The target was a SnoaL-like protein from Chloroflexota, possibly a single domain of a longer chain. The site on it was a largely helical surface bordered by loops and a little strand, and the binder was a nanobody (VHH) of 114 residues.

Target sequence: MHSSHDLIERFWQTMSERRFEDLAVFLHDDFTCEWPQTRERIRGKENYIAVNANYPGEWTITIHRILASENEAVTLCTMAFQGQQETAISFFELRDSLIVKEVDYWPEPYTAPDWRAQWVEIMK

Starting nanobody: DVQLQESGGGLVQAGGSLRLSCAASGSVDDLLMIGWWRQAPGKEREFVARINDDGSILLADSVKGRFTISIDSAENTLALQMNRLKPEDTAVYYCFALKDRVYWGQGTQVTVSS

Folding the sequences together gives this model.
Amino acid sequence: MHSSHDLIERFWQTMSERRFEDLAVFLHDDFTCEWPQTRERIRGKENYIAVNANYPGEWTITIHRILASENEAVTLCTMAFQGQQETAISFFELRDSLIVKEVDYWPEPYTAPDWRAQWVEIMK
Amino acid sequence: DVQLQESGGGLVQAGGSLRLSCAASGSVDDLLMIGWWRQAPGKEREFVARINDDGSILLADSVKGRFTISIDSAENTLALQMNRLKPEDTAVYYCFALKDRVYWGQGTQVTVSS
């Protein structure tokens, strides 16, 4: 038995290799993807594949963490293109060993504020 | 790498049966899943059936009760028994496997005449 961890790992690897049509193998017929920051929802695997296939730039994906249970997972990834990097935190729900829901957050870095400087150190 | 070769397609009358086979070059026990997709002319590929590594089976709603999927571990082959075939089952049937990535066979044509 392979875990939800392995399924999600292969899903991101497939995306990173730009094998977008193959993403359909991982996705439930009831699949949706939500982007709370823009309040967008993608309904269905066909629309999801199209959005990712038409995304500007040839981003590669590095998986930093996968935390998984039987029917849920969370990933921390970076997407990189021409020296630019973006962080993605993605939540997954699984049904029938397929991804039925994805929710993505795209945190942006910001400068550490001065008001707490005496209690923190800046990581290198 | 996994090489997949389908066989068993052909022409059959509506209500008839066909059995598709897919030979895999590596052990099917190493796969996360193995199964079938199909593509009718002018349409996107659609899921048909799969077997997960824990032995659980998933069938598309459109084929439940008519199609049966199984593995013959001794022959290292996947089979799809298709009964009570309908014209809308006409498609190229592709074997697929998930290991390190998704692998596809070349496809076998199934044509169901009315």

The site took in the target's N-terminal M1 and H2, helical residues from D6 to Q13 and from E21 to F26, the loop residue R19, and the stretch from D96 to L98. All structures and binding outcomes described here were computed, and none was measured. Each mutant was built on, and compared with, the best design so far, called the parent.

The first mutant changed D to E at position 100 and R to P at position 101, both in CDR3. D100 had only grazed target R10 and Q13, while R101 lay against target R19 despite their shared positive charge. Predicted binding was far weaker, and the nanobody could not be placed reliably. Proline may have distorted the loop, although the two replacements were not separated.

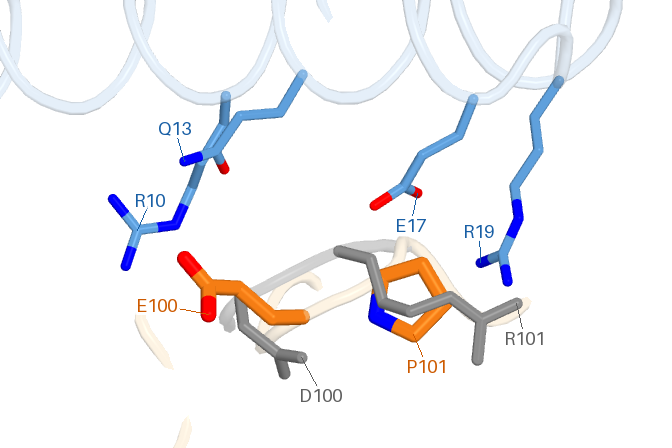
R to P at position 101 and D to E at position 100, with old side chains gray, new ones orange, and target R10, Q13, E17 and R19 blue. Here and below, any dashes link polar atoms that lie close in one sampled model; some don't hold up in repeat predictions, and the text doesn't count them.

The next mutant combined L to M at position 32, in CDR1, with R to K at position 101. L32 had touched target D6, and R101 target R19. The ranking was essentially unchanged, so the parent was kept. M32 reached target H2, D6, L7 and R10, K101 remained a positive charge beside R19, and binder L98 lost contact with target R10. Gains and losses may have cancelled.

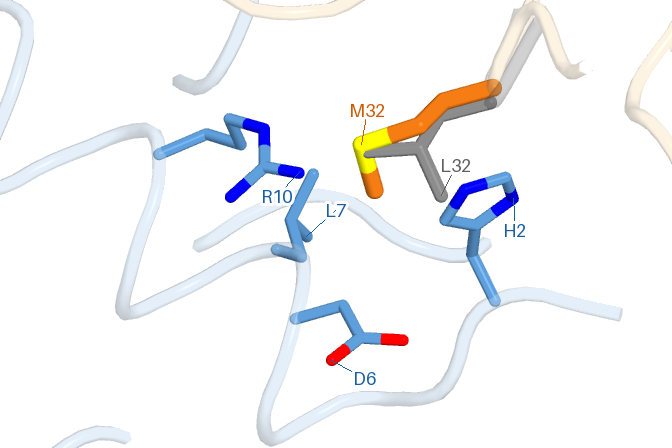
L to M at position 32, with target H2, D6, L7 and R10.

R to K at position 50, in CDR2, was paired with L to F at position 98, in CDR3. R50 had hydrogen-bonded to the backbone of target D96 and rested on target L98, while the binder's own L98 met target R10 and F26. This mutant ranked far lower and had no dependable binding geometry. Either lysine's shorter reach or phenylalanine's bulk could have been responsible.

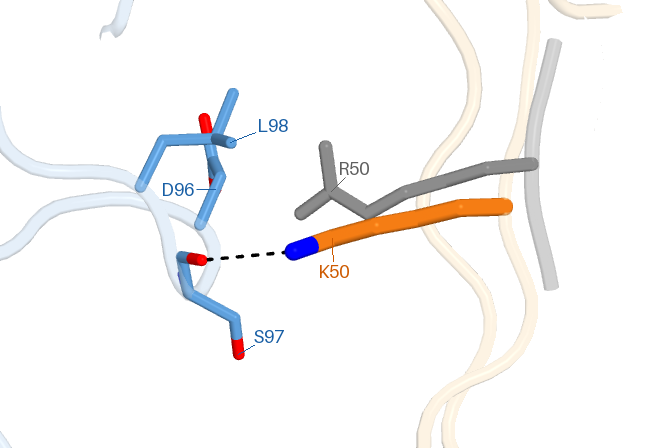
R to K at position 50, with target D96, S97 and L98.

L to G at position 31 altered a CDR1 residue that had no consistent contact with the target. The mutant was predicted to bind more weakly. Glycine made no lasting contact either, so the cause was probably indirect, perhaps a more flexible loop.

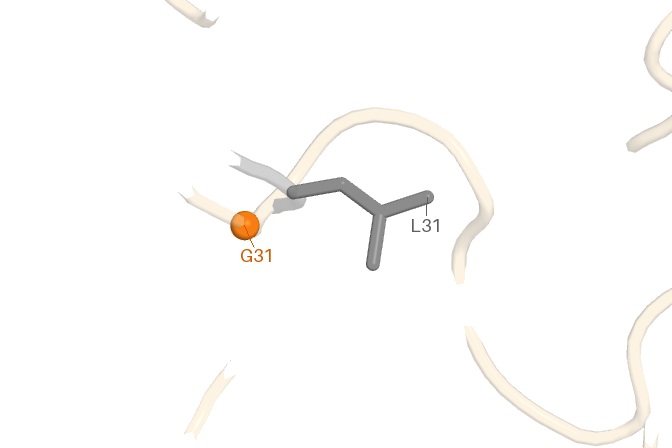
L to G at position 31, with no target residue near enough to be drawn.

In CDR3, D to N at position 100 accompanied V to I at position 102. D100 had brushed target R10 and Q13, and V102 had sat against target D22, V25 and F26. The pair came out far behind in the prediction. Both new residues kept the same neighbours, so the contacts did not explain the drop. Loss of a negative charge near target R10 and crowding by isoleucine were both possible.

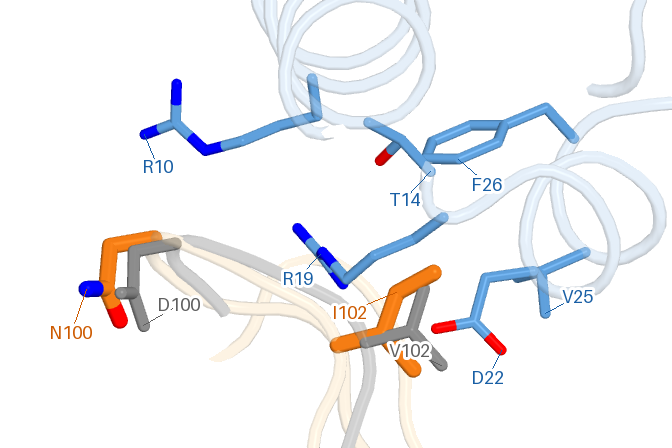
V to I at position 102 and D to N at position 100, with target R10, D22, V25 and F26.

Another mutant carried L to N at position 31 and K to E at position 99. L31 had no regular partner on the target, whereas the backbone of K99 hydrogen-bonded to target R10. It was far inferior by the score, and no trustworthy complex emerged. An acid near an arginine might seem attractive, but the charge reversal, the loss of L31, or both may have unsettled the loops.

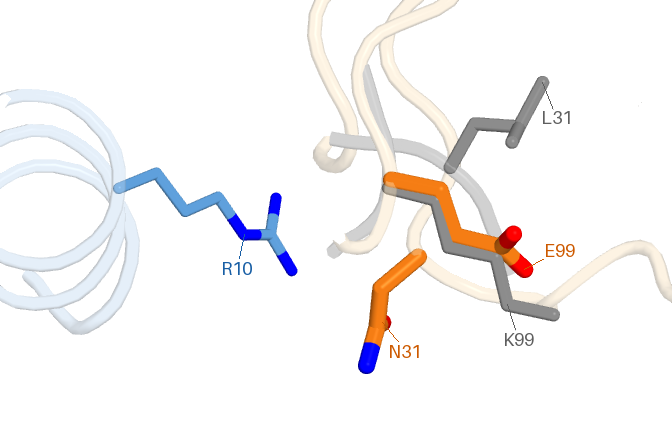
K to E at position 99 and L to N at position 31, with target R10.

L to I at position 32 was tried with F to Y at position 96, in CDR3. The old residues had contacted target D6 and V25, respectively. Predicted binding was weaker. I32 touched target H2 in place of D6, Y96 stayed on V25, and binder L98 lost target R10. Isoleucine's branching near the backbone may have fitted poorly, or tyrosine's hydroxyl may have been unwelcome beside a nonpolar valine.

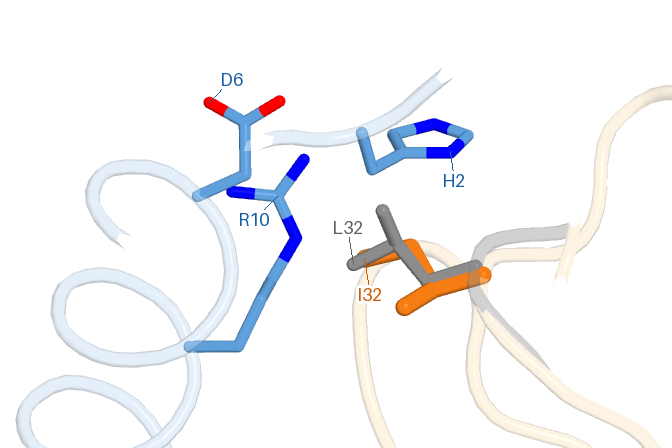
L to I at position 32, with target H2, D6 and R10.

L to M at position 32 was then combined with K to L at position 99. L32 had lain on target D6, and K99 had bonded to target R10 through its backbone. This mutant was predicted to bind more tightly and became the parent, carrying both replacements forward. M32 spread across target H2, D6, L7 and R10, L99 kept the backbone bond, and the backbone of binder D30 gained a hydrogen bond to target H2. Binder L58 and L98 lost target D96 and R10, respectively. Since methionine had brought no net gain alongside K101, removing a positive charge near target R10 plausibly contributed.

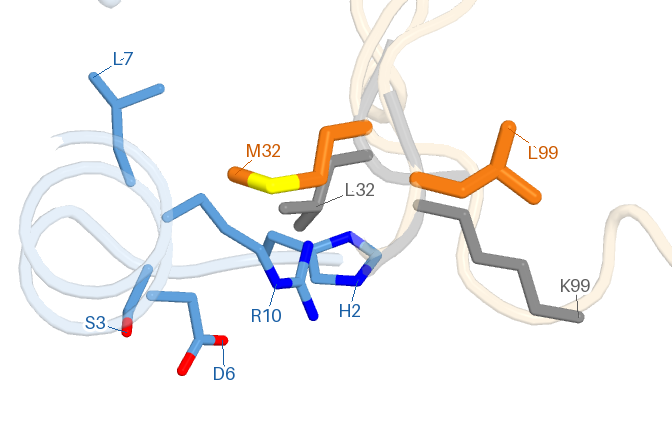
L to M at position 32 and K to L at position 99, with target H2, D6, L7 and R10.

On this parent, F to Y at position 96 was joined by R to T at position 101. F96 had rested on target V25, and R101 on target R19. The mutant ranked lower. T101 exchanged the like-charge pairing for a hydrogen bond to R19, Y96 still met V25, and binder L58 regained target D96, but binder V102 lost target F26. Tyrosine at 96 had now appeared in two losing mutants, which cast suspicion on it without isolating it.

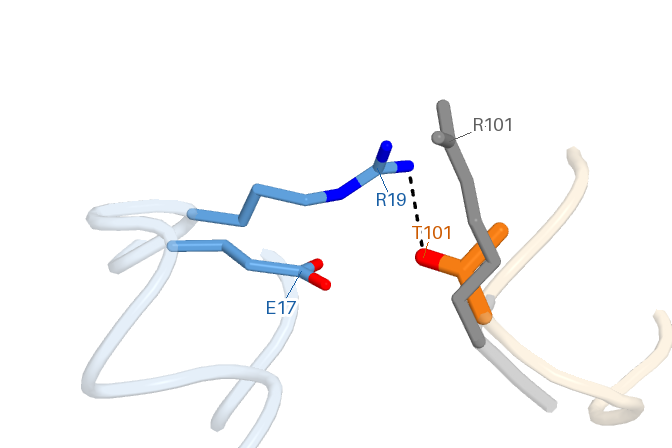
R to T at position 101, with target E17 and R19.

M to Q at position 32 was made alone, replacing the side chain that spanned target H2, D6, L7 and R10. It came out behind in the prediction. Glutamine retained H2 and L7 and hydrogen-bonded to R10, but lost D6. The new bond probably did not repay the cost of shielding a polar amide from water beside target L7.

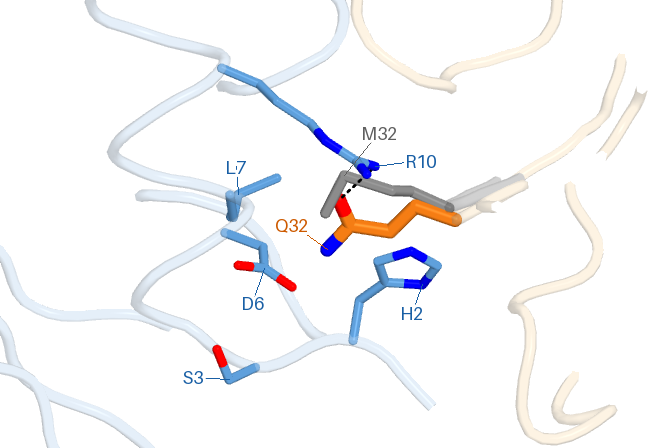
M to Q at position 32, with target H2, D6, L7 and R10.

L to F at position 98 was next paired with D to N at position 100. Binder L98 had leaned on target F26, and D100 had skimmed target R10 and Q13. Predicted binding was much weaker, with the nanobody's placement left uncertain. Each replacement had already featured in a heavy loss, so either the larger ring or the missing charge could have mattered.

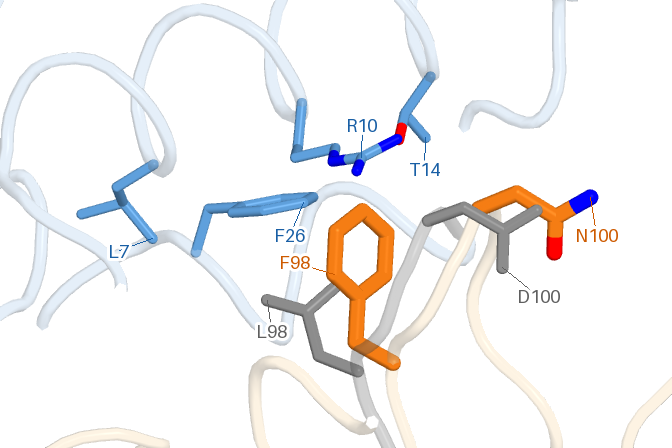
L to F at position 98 and D to N at position 100, with target L7, R10, T14 and F26.

F to W at position 96 enlarged the aromatic side chain lying on target V25. The result was inferior by the score. Tryptophan still touched V25 and binder L58 recovered target D96, but the bond from binder D30 to target H2 disappeared. The larger ring may have shifted the nanobody on the site.

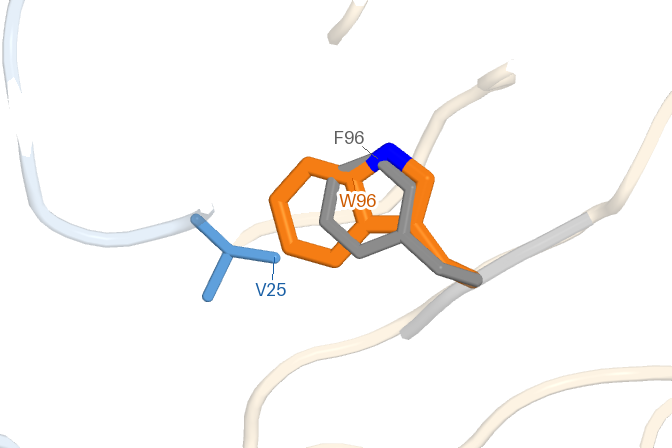
F to W at position 96, with target V25.

Within CDR1, V to I at position 28 came with the reversion of M to L at position 32. V28 had no persistent target contact, while M32 covered target H2, D6, L7 and R10. The mutant was predicted to bind more weakly. I28 found no steady partner, L32 reached only D6 and R10, and binder D30 lost its bond to H2, although binder L58 and L98 regained target D96 and R10. This suggested that methionine's reach mattered, though an effect of I28 was not excluded.

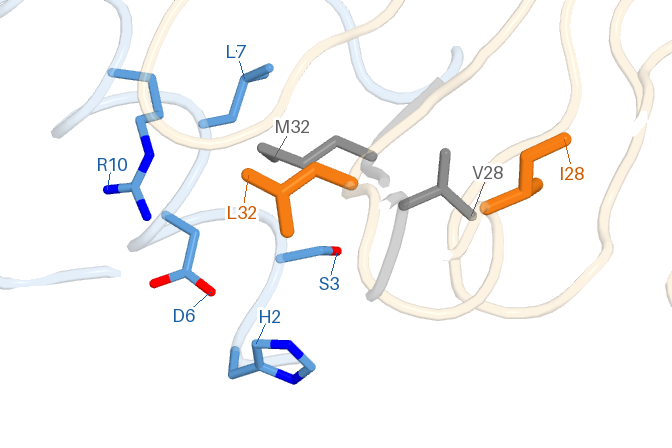
M to L at position 32 and V to I at position 28, with target H2, D6, L7 and R10.

V to N at position 102 replaced the residue nestled among target D22, V25 and F26. The mutant ranked far lower, and its bound arrangement could not be modelled with confidence. Asparagine is close to valine in size, so its polarity next to V25 and F26 was the likely problem.

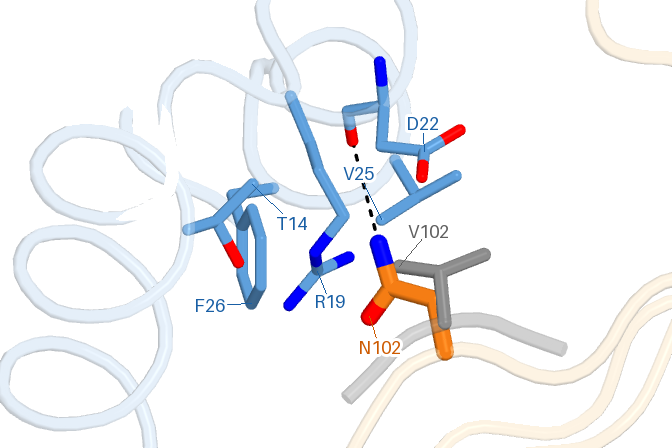
V to N at position 102, with target D22, V25 and F26.

R to T at position 50 was combined with V to A at position 102. R50 had bonded to the backbone of target D96 and touched target L98, and V102 had contacted target D22, V25 and F26. Predicted binding was about the same, and the parent was retained. T50 had no stable contact and A102 kept only D22. However, binder M33, L58 and L98 picked up target L98, D96 and V25, respectively, so neighbouring residues seemed to compensate for the smaller side chains.

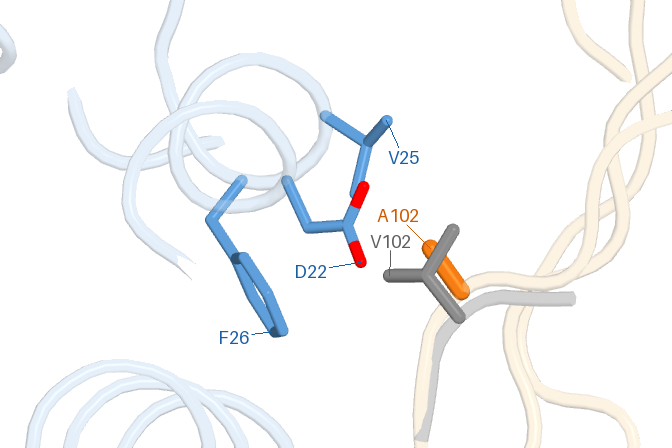
V to A at position 102, with target D22, V25 and F26.

D to H at position 53, in CDR2, was tested with V to L at position 102. In the parent, D53 touched target M1 and H2 and hydrogen-bonded to both the backbone and side chain of H2, while V102 met target D22, V25 and F26. The prediction put this mutant behind. H53 merely rested on H2, L102 lost F26, and binder D54 lost M1. These losses apparently outweighed a new salt bridge from binder R45 to target D22 and new contacts from binder L98 and D100 to target R10.

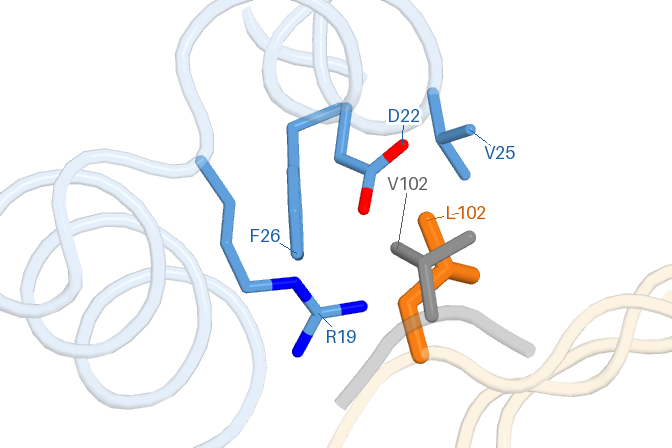
V to L at position 102, with target R19, D22, V25 and F26.

N to T at position 52 changed a CDR2 residue in only glancing contact with target S97. Predicted binding was stronger, and the mutant became the parent. Threonine was just as marginal a contact, but binder M33 and L58 now met target L98 and D96, and framework R45 formed a salt bridge with target E21, while binder R50 left target L98. The benefit was probably indirect, with the branched threonine perhaps steadying CDR2 and adjusting how the nanobody sat.

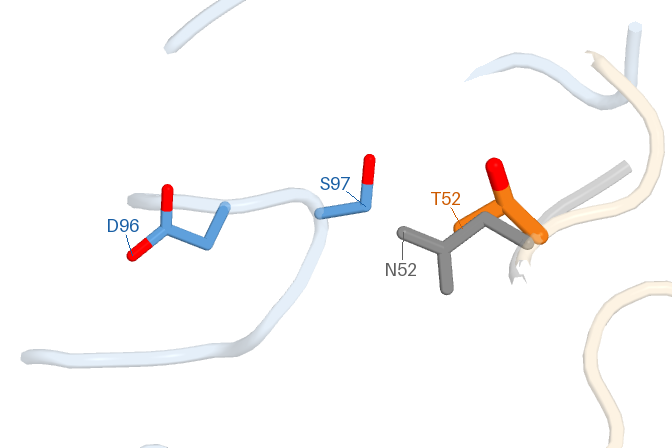
N to T at position 52, with target D96 and S97.

M to Y at position 32 put an aromatic ring where methionine had contacted target H2, D6, L7 and R10. This mutant ranked lower than the new parent. Tyrosine kept H2 and L7 but not D6 or R10, although binder L98 regained R10. A rigid ring presumably followed this surface less well than a flexible chain.

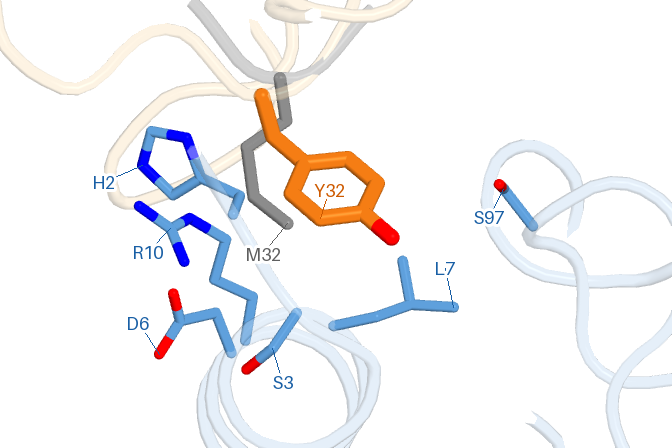
M to Y at position 32, with target H2, D6, L7 and R10.

L to I at position 98 was paired with R to Y at position 101. Binder L98 had touched target F26, and R101 had lain beside target R19. The mutant was predicted to bind more weakly. Yet I98 added target V25, and Y101 contacted target E17 and R19, hydrogen-bonding to the latter. The contacts did not account for the loss, which may have reflected a change in the preferred shape of CDR3.

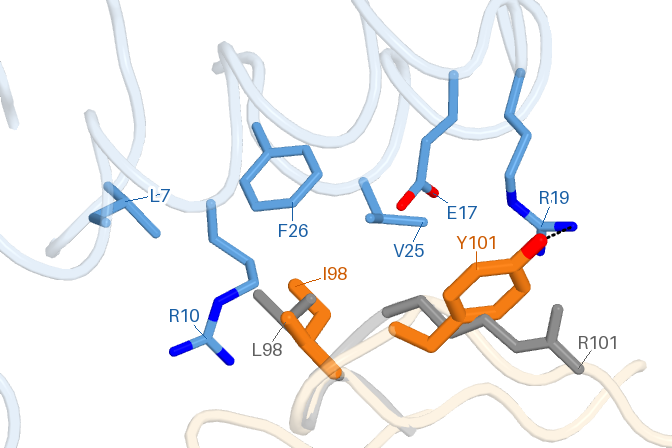
L to I at position 98 and R to Y at position 101, with target E17, R19, V25 and F26.

The best design overall carried L to M at position 32, N to T at position 52 and K to L at position 99. It ranked far higher than the starting nanobody, and its interface was predicted with confidence.

Final nanobody: DVQLQESGGGLVQAGGSLRLSCAASGSVDDLMMIGWWRQAPGKEREFVARITDDGSILLADSVKGRFTISIDSAENTLALQMNRLKPEDTAVYYCFALLDRVYWGQGTQVTVSS

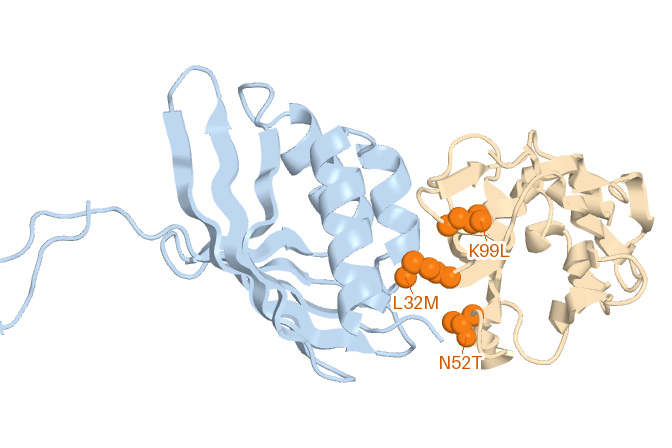
The whole final complex, with the target pale blue, the binder pale orange, and the side chains that differ from the start as orange spheres.

Against this target, the predictions favored a flexible, nonpolar methionine at binder position 32, lying across target H2, D6, L7 and R10. They also favored threonine at 52, apparently for indirect reasons, and, together with M32, leucine at 99, whose backbone bonded to target R10. The hydrophobic patch at target V25 and F26 was covered by binder W37, F96, L98, V102 and W104. Around it, binder D53 hydrogen-bonded to target H2, W104 to target D22 and R50 to the backbone of target D96, while binder R45 formed salt bridges with target E21 and E46. Position 102 was best kept small and nonpolar, and alanine there was tolerated in a mutant that also gave up R50.

Single replacements argued against glycine at binder position 31, glutamine or tyrosine at 32, tryptophan at 96 and especially asparagine at 102. Every mutant that altered binder L98 or D100, or placed tyrosine at 96, also fell behind, though always with a second replacement present. The predictions thus favored preserving the size and shape of the CDR3 side chains on the hydrophobic patch, and added bulk or an extra hydrogen bond did not ensure stronger predicted binding.